The target was bacterial porphobilinogen deaminase.

Target sequence: MTRLILATRRSALALAQSRAFARALVALSPGLEVGELEVVTSGDKITDRPLQDVGGKGLFVKELEEALLDGRAHFAVHSYKDVPAEIPDGLVIACVPRREDPRDVLITQAGATLATLPAGARVGTSSLRRAAAIGLARPDLRIVPLRGNVDTRLRKLDEGQVEAIVLALAGLRRLDLERRATEVLDPSVMLPAIGQGALGIECRAADEETQRALAPIDDPETSTRVAAERGVMVALGADCRTPVAAHAVRTDEGLWLRAMIAEADGARPRMGERRVAWPGSSAEATRVGLDLGQELLRA

Starting binder sequence: MTKFEELQNLMKEFARGNEGALEKIIKLFKEVAEKDKDYKEDMKNFADEYDLVEFIIFNRDEYEDFFKKLLDQ

The predicted pose of the binder on its target:
Amino acid sequence: MTRLILATRRSALALAQSRAFARALVALSPGLEVGELEVVTSGDKITDRPLQDVGGKGLFVKELEEALLDGRAHFAVHSYKDVPAEIPDGLVIACVPRREDPRDVLITQAGATLATLPAGARVGTSSLRRAAAIGLARPDLRIVPLRGNVDTRLRKLDEGQVEAIVLALAGLRRLDLERRATEVLDPSVMLPAIGQGALGIECRAADEETQRALAPIDDPETSTRVAAERGVMVALGADCRTPVAAHAVRTDEGLWLRAMIAEADGARPRMGERRVAWPGSSAEATRVGLDLGQELLRA
Amino acid sequence: MTKFEELQNLMKEFARGNEGALEKIIKLFKEVAEKDKDYKEDMKNFADEYDLVEFIIFNRDEYEDFFKKLLDQ
Repeated sequence: MTRLILATRRSALALAQSRAFARALVALSPGLEVGELEVVTSGDKITDRPLQDVGGKGLFVKELEEALLDGRAHFAVHSYKDVPAEIPDGLVIACVPRREDPRDVLITQAGATLATLPAGARVGTSSLRRAAAIGLARPDLRIVPLRGNVDTRLRKLDEGQVEAIVLALAGLRRLDLERRATEVLDPSVMLPAIGQGALGIECRAADEETQRALAPIDDPETSTRVAAERGVMVALGADCRTPVAAHAVRTDEGLWLRAMIAEADGARPRMGERRVAWPGSSAEATRVGLDLGQELLRA
Repeated sequence: MTKFEELQNLMKEFARGNEGALEKIIKLFKEVAEKDKDYKEDMKNFADEYDLVEFIIFNRDEYEDFFKKLLDQ
């Protein structure tokens, strides 16, 4: 009887995501049990090791990674879009389950689409990636900041503070609010965040037993697609503030990767693509993304 | 050190495991809430103070300029 320990944050959202994965894993593997370790903070945990400043999401990832490195837990579940480009020595993303739909959606109170919104309509978003895409498609629309969790943003839309908002389809599905979507935005209009809709399961690189236990839920096509998208992020290096988007899909001819990189303030979005034979490895997929990202940085 | 810089340091301490920072972060969030009614209402839509702080840290990019403007006035 194999028992694995899942490291998780204590927030309701983190628990829901981690437990959904754990249930799916157990369903595929008779005799596997999954326990939970809530990673609690202690004021005494001081490390002299340098930590890269990767933004707020990366700080929470580091806490989970400490629990993995010191053996308190066997794996952690991440939304892949929250994972920094660099994975610490001694850890790997060992498993990438089949991806949820990565697209963004437009939500309007009156049923307008991006094409039919009146000139001057306010689109609520604080995301520079989303703002850049809207500016290319409809430069006559007004981008206004919108903050809060999903329920708060929907309330602000319903109250008429803005005419439209943009959310991830996967986020709406998690909350059972998919029916609120007015229009699913094609990647040709709005490229998703890198890794949007995907989970990445992190464990110790040397922990072969845990890696074998995770293997049945791993989806190699998703792993390859996300690796290609993350290659674009690798091109940015330590710069976590540059707006970036990418979307990789499998076609009859192989891999089609599209990407966008904008200036730090969201100006001057640069678009590009690669169409290549299906990569033979995640490393090959990452190189495709890196090459595209480097091209866009030069543009 | 500005109040916004203090908040940034506290959020790093909290994310690194110092839950003692939570109370100080919430105090600064309440200062912002006294200056912006919409944000004051937004704060109510979280299960507890831990969930609120975690959410703000995860969405730091969306909040940085907003908090800086209101804390450093």

Every structure and binding outcome here was computed, and none was measured.

## Candidate 1: Y63F

With Y63F present, the binder's predicted hold on the target loosened. Both rings, on binder helix 4, lay against target R147, but only tyrosine could hydrogen-bond to the backbone of target G148. The missing hydroxyl probably explained the loss.

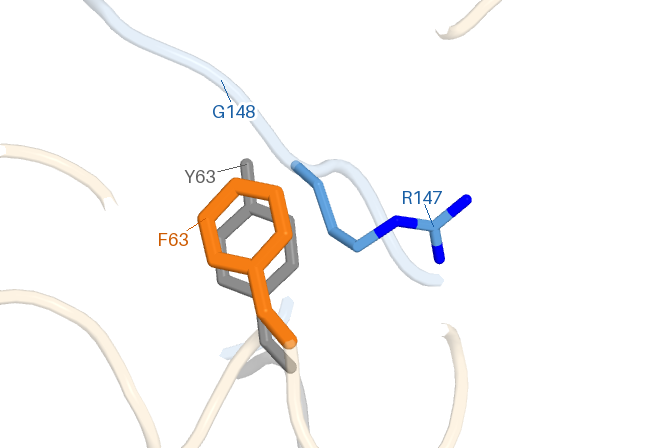
Y63F beside target R147 and G148, with the old side chain gray, the new one orange and target residues blue. These views use one predicted model apiece and draw its polar contacts as dashes; the discussion ignores those that don't recur across predictions.

## Candidate 2: R16L/F55M/Y63K

The binder bearing R16L/F55M/Y63K was predicted to stick far worse than the parent sequence and could not be placed reliably. Binder R16 had touched target L51, while the two aromatic rings had covered target R147, G148 and N149. No single replacement could be blamed.

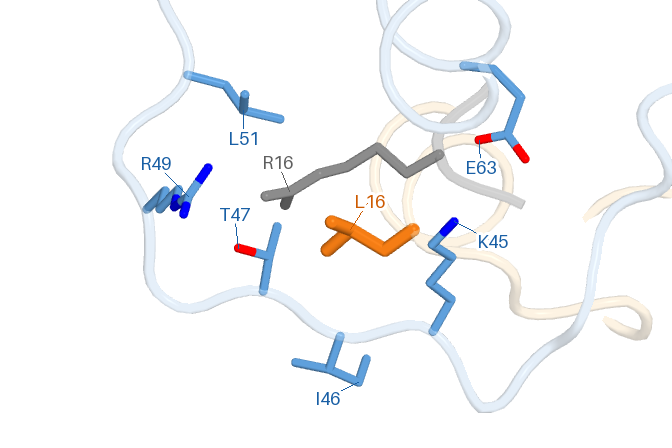
R16L laid onto the earlier pose, near target I46, R49 and L51.

## Candidate 3: E54V

The E54V variant bound far worse in the prediction. On binder helix 4, glutamate had formed a salt bridge with target R9 and a hydrogen bond to target S11. Valine kept only the contact with target F60, suggesting that nonpolar contact could not replace those bonds.

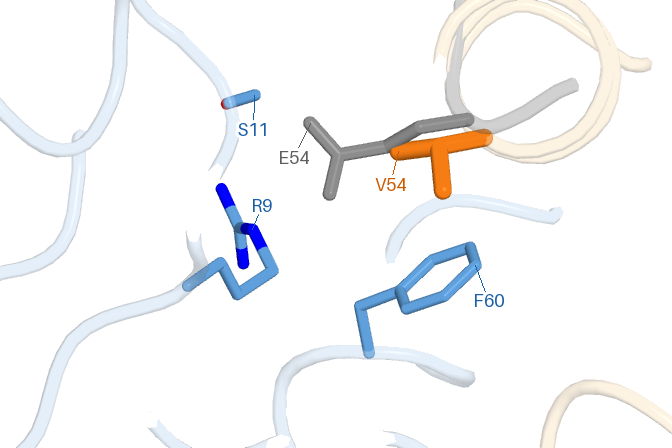
E54V with target R9, S11 and F60.

## Candidate 4: I57V

Against the parent sequence, I57V left predicted binding about unchanged. Valine still reached target F60 from binder helix 4, so isoleucine's extra carbon appeared dispensable. The replacement was not kept.

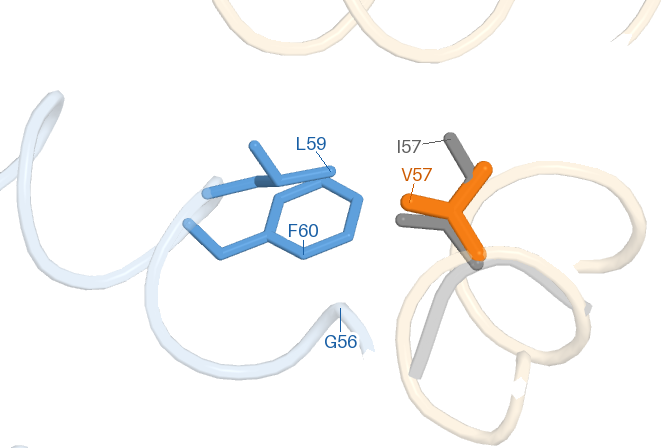
I57V with target G56, L59 and F60.

## Candidate 5: N45D

With N45D, the modelled binder held the target more firmly. This helix 3 position kept its hydrogen bonds to target N149 and T152, nestled against T152 and gained a salt bridge with target R155. Adding charge without changing size likely suited this basic patch. The candidate became the parent sequence.

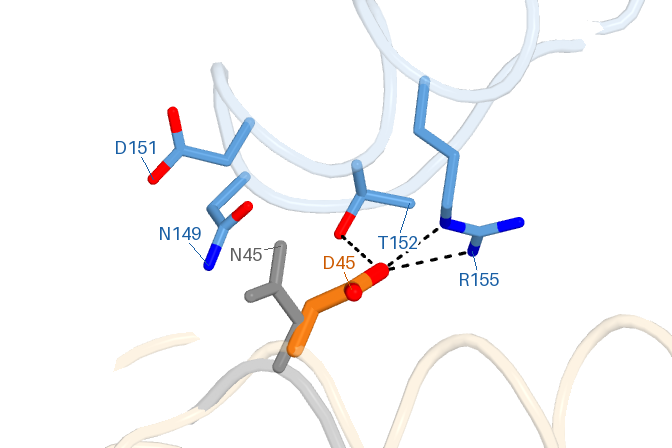
N45D with target N149, T152 and R155.

## Candidate 6: R60W/E62D/Y63I

Variant R60W/E62D/Y63I behaved as a severely compromised binder in the model, with no dependable placement. The original helix 4 residues had made salt bridges with target D53 and R153 and the hydrogen bond to target G148. The costs of the three replacements could not be separated.

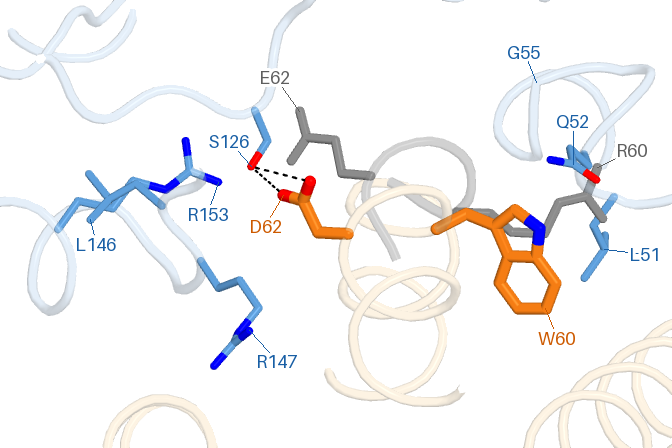
R60W and E62D near target L51, G55, S126 and R153.

## Candidate 7: N18Q/E19M/E54N

Given N18Q/E19M/E54N, the predicted hold weakened sharply and the binder's position became uncertain. Binder N18 had only grazed target T41, but binder E19 and E54 had paired with target R10 and R9, respectively. Removing both acids beside this arginine pair was a plausible cause.

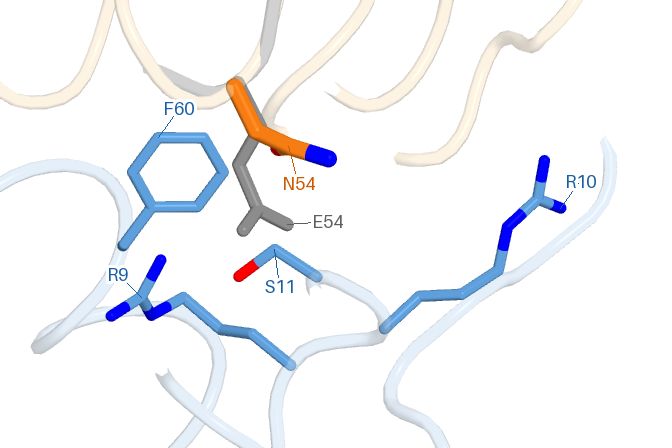
E54N laid onto the earlier pose, with target R9, R10, S11 and F60.

## Candidate 8: E54Q

The binder bearing E54Q was expected to stick far worse than the parent sequence, and no trustworthy complex emerged. Glutamine preserved glutamate's length and could still form hydrogen bonds, but could not make the salt bridge with target R9. Together with E54V, this pointed to the charge as the key feature.

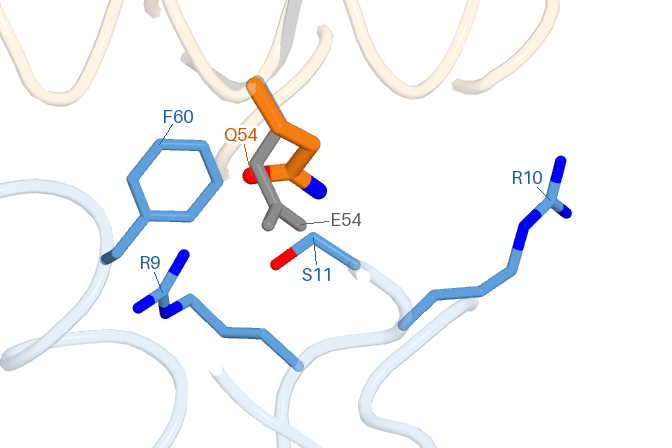
E54Q laid onto the earlier pose, with target R9, R10, S11 and F60.

## Candidate 9: F14H

The F14H variant bound far worse by prediction, with no reliable docking. Binder F14, on helix 1, had no persistent target contact, so the contacts did not explain this. A more polar ring may have disturbed the binder's own fold.

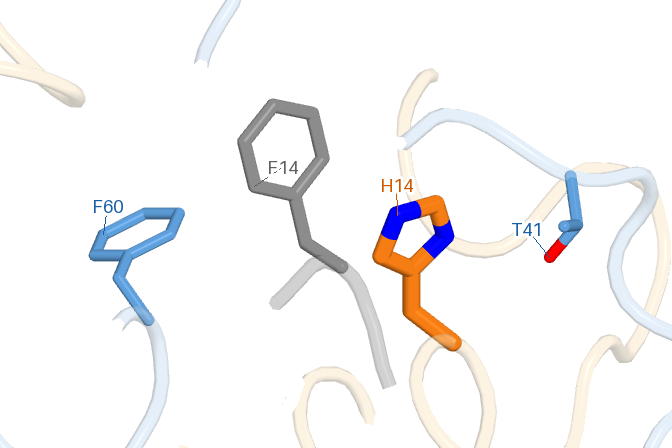
F14H laid onto the earlier pose, with target T41 and F60.

## Candidate 10: F46Y/F55Y/R60F

Against the parent sequence, F46Y/F55Y/R60F was predicted to make a better binder. Binder Y46, in a loop, and Y55, on helix 4, kept their ring contacts and added hydrogen bonds to the backbone of target N149 and G148, respectively. Binder position 60 traded a salt bridge with target D53 for nonpolar contact with target L51. Any of these could have helped, and all three entered the parent sequence.

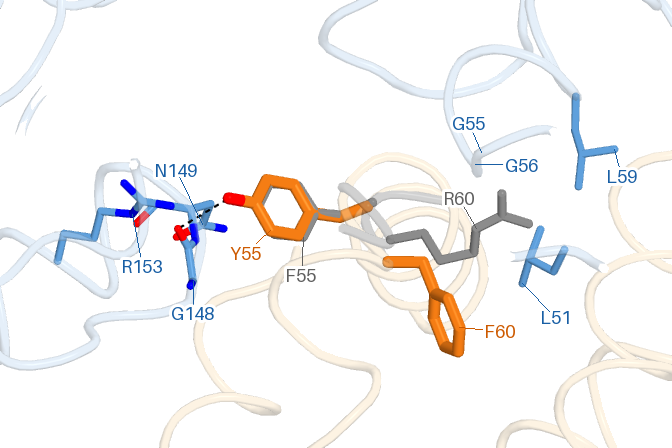
F55Y and R60F with target L51, G148 and N149.

## Candidate 11: R16M

With R16M, the modelled binder held the target about as firmly. This helix 1 position lost its contacts with target G43 and I46, but kept one backbone hydrogen bond to target T41 and now touched target T47. The arginine side chain thus seemed optional, though the parent sequence retained it.

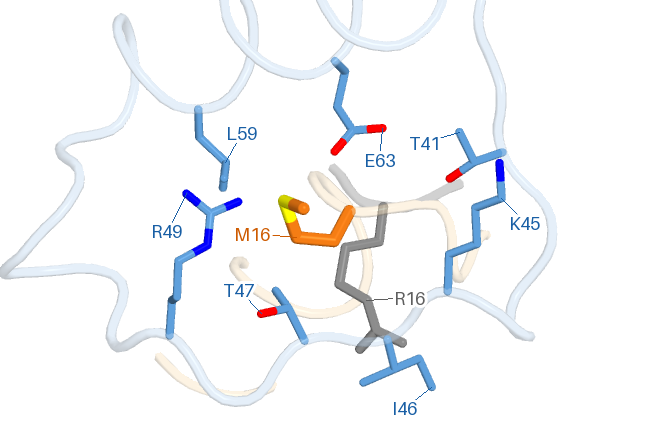
R16M with target T41, I46 and T47.

## Candidate 12: R16M/F58K/K69E

Variant R16M/F58K/K69E behaved as a much poorer binder in the prediction, and its pose shifted. Binder F58 had sat among target R9, K57, F60 and D82. Lysine paired with D82 but left F60 and brought positive charge near R9. Since R16M alone was tolerated and binder position 69 made no lasting contact, F58K was the likeliest cause, though it was not isolated.

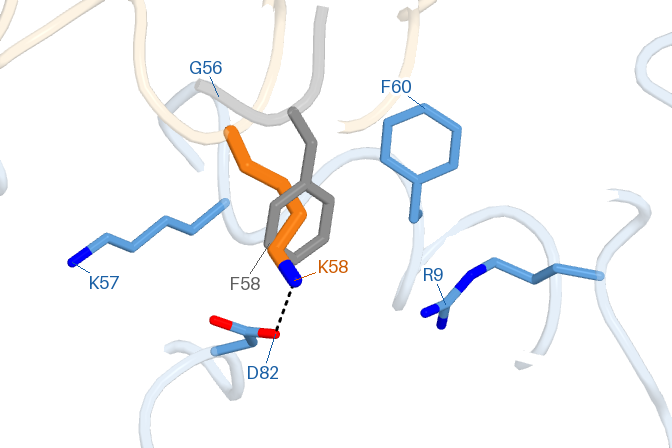
F58K with target R9, K57, F60 and D82.

## Candidate 13: D45S/E49D/F66L

With D45S/E49D/F66L present, the computed hold loosened greatly. Binder S45 kept the hydrogen bond to target T152 but lost those links to target N149 and R155 that aspartate had made. Binder L66 still met target R147, and position 49 remained without steady contact. The losses at position 45 offered a possible explanation, but the other replacements could have contributed.

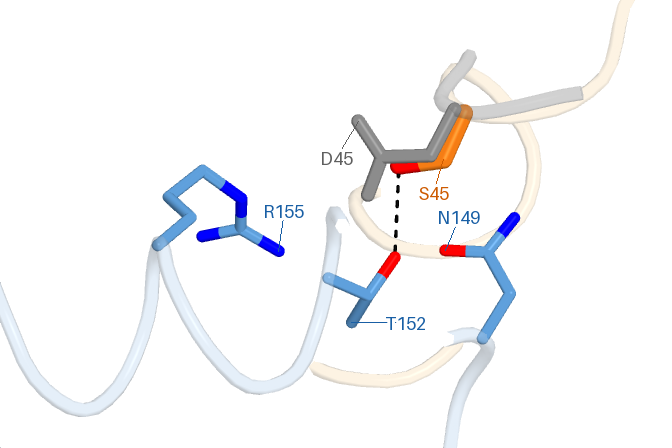
D45S with target N149, T152 and R155.

## Candidate 14: F66W

The binder bearing F66W was predicted to stick far worse than the parent sequence and had no credible placement. Phenylalanine on binder helix 4 had rested against target R147. The larger indole ring may not have fitted there.

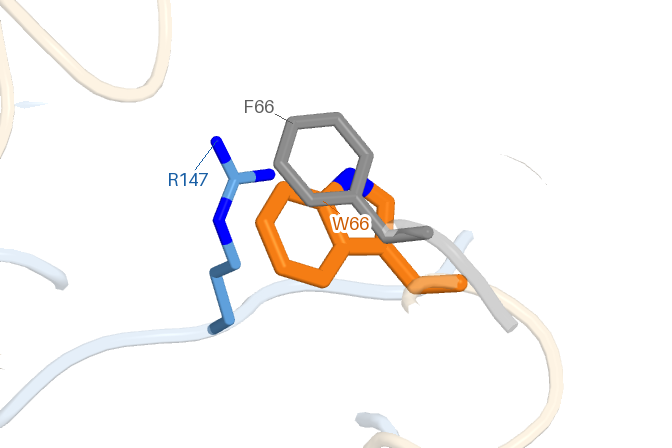
F66W with target R147.

## Candidate 15: K12L

The K12L variant bound about equally in the model. This helix 1 position exchanged a hydrogen bond to the backbone of target R49 for nonpolar contacts with target L51 and L59. Gain and loss apparently balanced, and the parent sequence kept lysine.

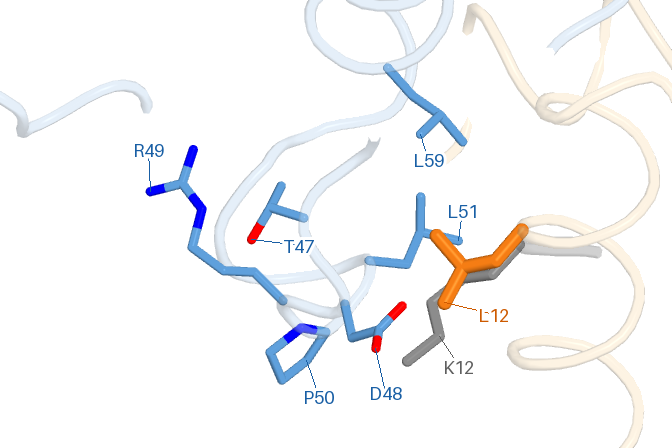
K12L with target R49, L51 and L59.

## Candidate 16: R16M/E54N/F58K

Against the parent sequence, R16M/E54N/F58K was predicted to leave a far poorer binder, with no well-defined complex. It removed both the acid and the ring that had met target R9 and F60. This fitted the earlier results at binder positions 54 and 58 without separating their effects.

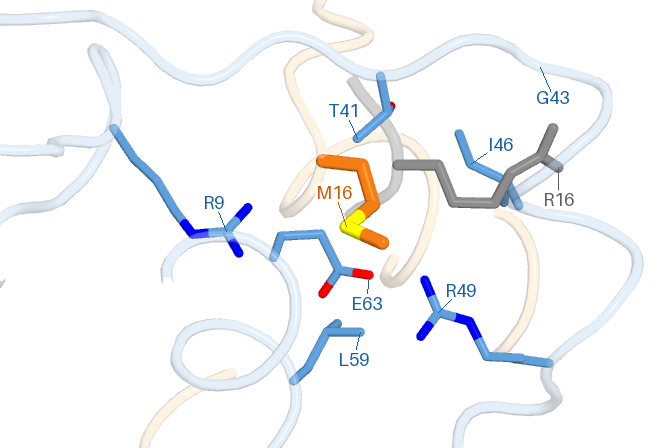
R16M with target T41, G43 and I46.

## Candidate 17: Y55Q

With Y55Q, the modelled binder held the target less firmly. Tyrosine had covered target G148 and N149 and hydrogen-bonded to the G148 backbone, whereas glutamine merely brushed target L13. A polar group without the ring seemed unable to engage this loop, and the replacement was not kept.

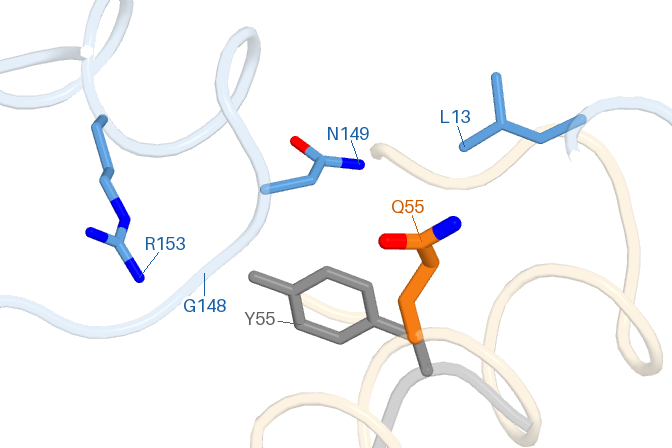
Y55Q with target L13, G148 and N149.

## The final design and the target's preferences

The best design was candidate 10, carrying N45D/F46Y/F55Y/R60F. It was predicted to bind far better than the starting binder, with a confidently modelled interface.

Final binder sequence: MTKFEELQNLMKEFARGNEGALEKIIKLFKEVAEKDKDYKEDMKDYADEYDLVEYIIFNFDEYEDFFKKLLDQ

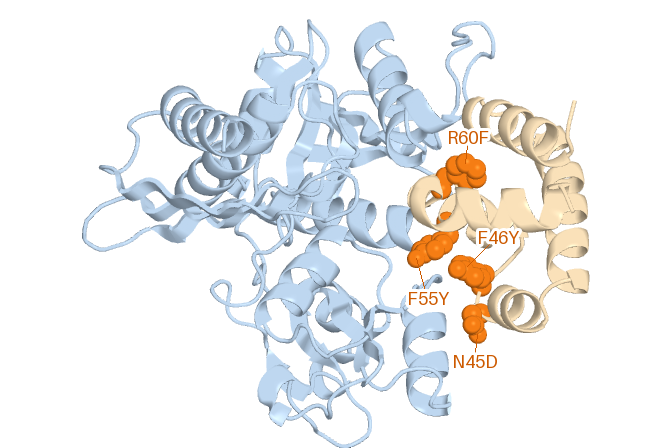
The whole final complex, with the target pale blue, the binder pale orange and side chains that differ from the start as orange spheres.

The predictions favored acids facing the target's basic residues. The clearest cases were binder E54 against target R9 and binder D45 against target R155. Binder E19, D38, D42 and E62 made further salt bridges, though none was tested alone.

They also favored aromatic rings along the target loop from R147 to N149: tyrosines at binder positions 46, 55 and 63 to hydrogen-bond with its backbone, and phenylalanine at 66 against R147. Target L51, L59 and F60 took nonpolar partners, including binder A15, I57, F58 and F60. Support for the residues at binder positions 46, 58 and 60 came only from combined replacements.

Binder positions 12, 16 and 57 each tolerated the nonpolar alternative tried alone. The predictions argued against neutralizing binder E54, removing the Y63 hydroxyl or the Y55 ring, enlarging F66 to tryptophan and, less directly, putting lysine at 58. They also favored keeping binder F14, despite its lack of steady contact with the target.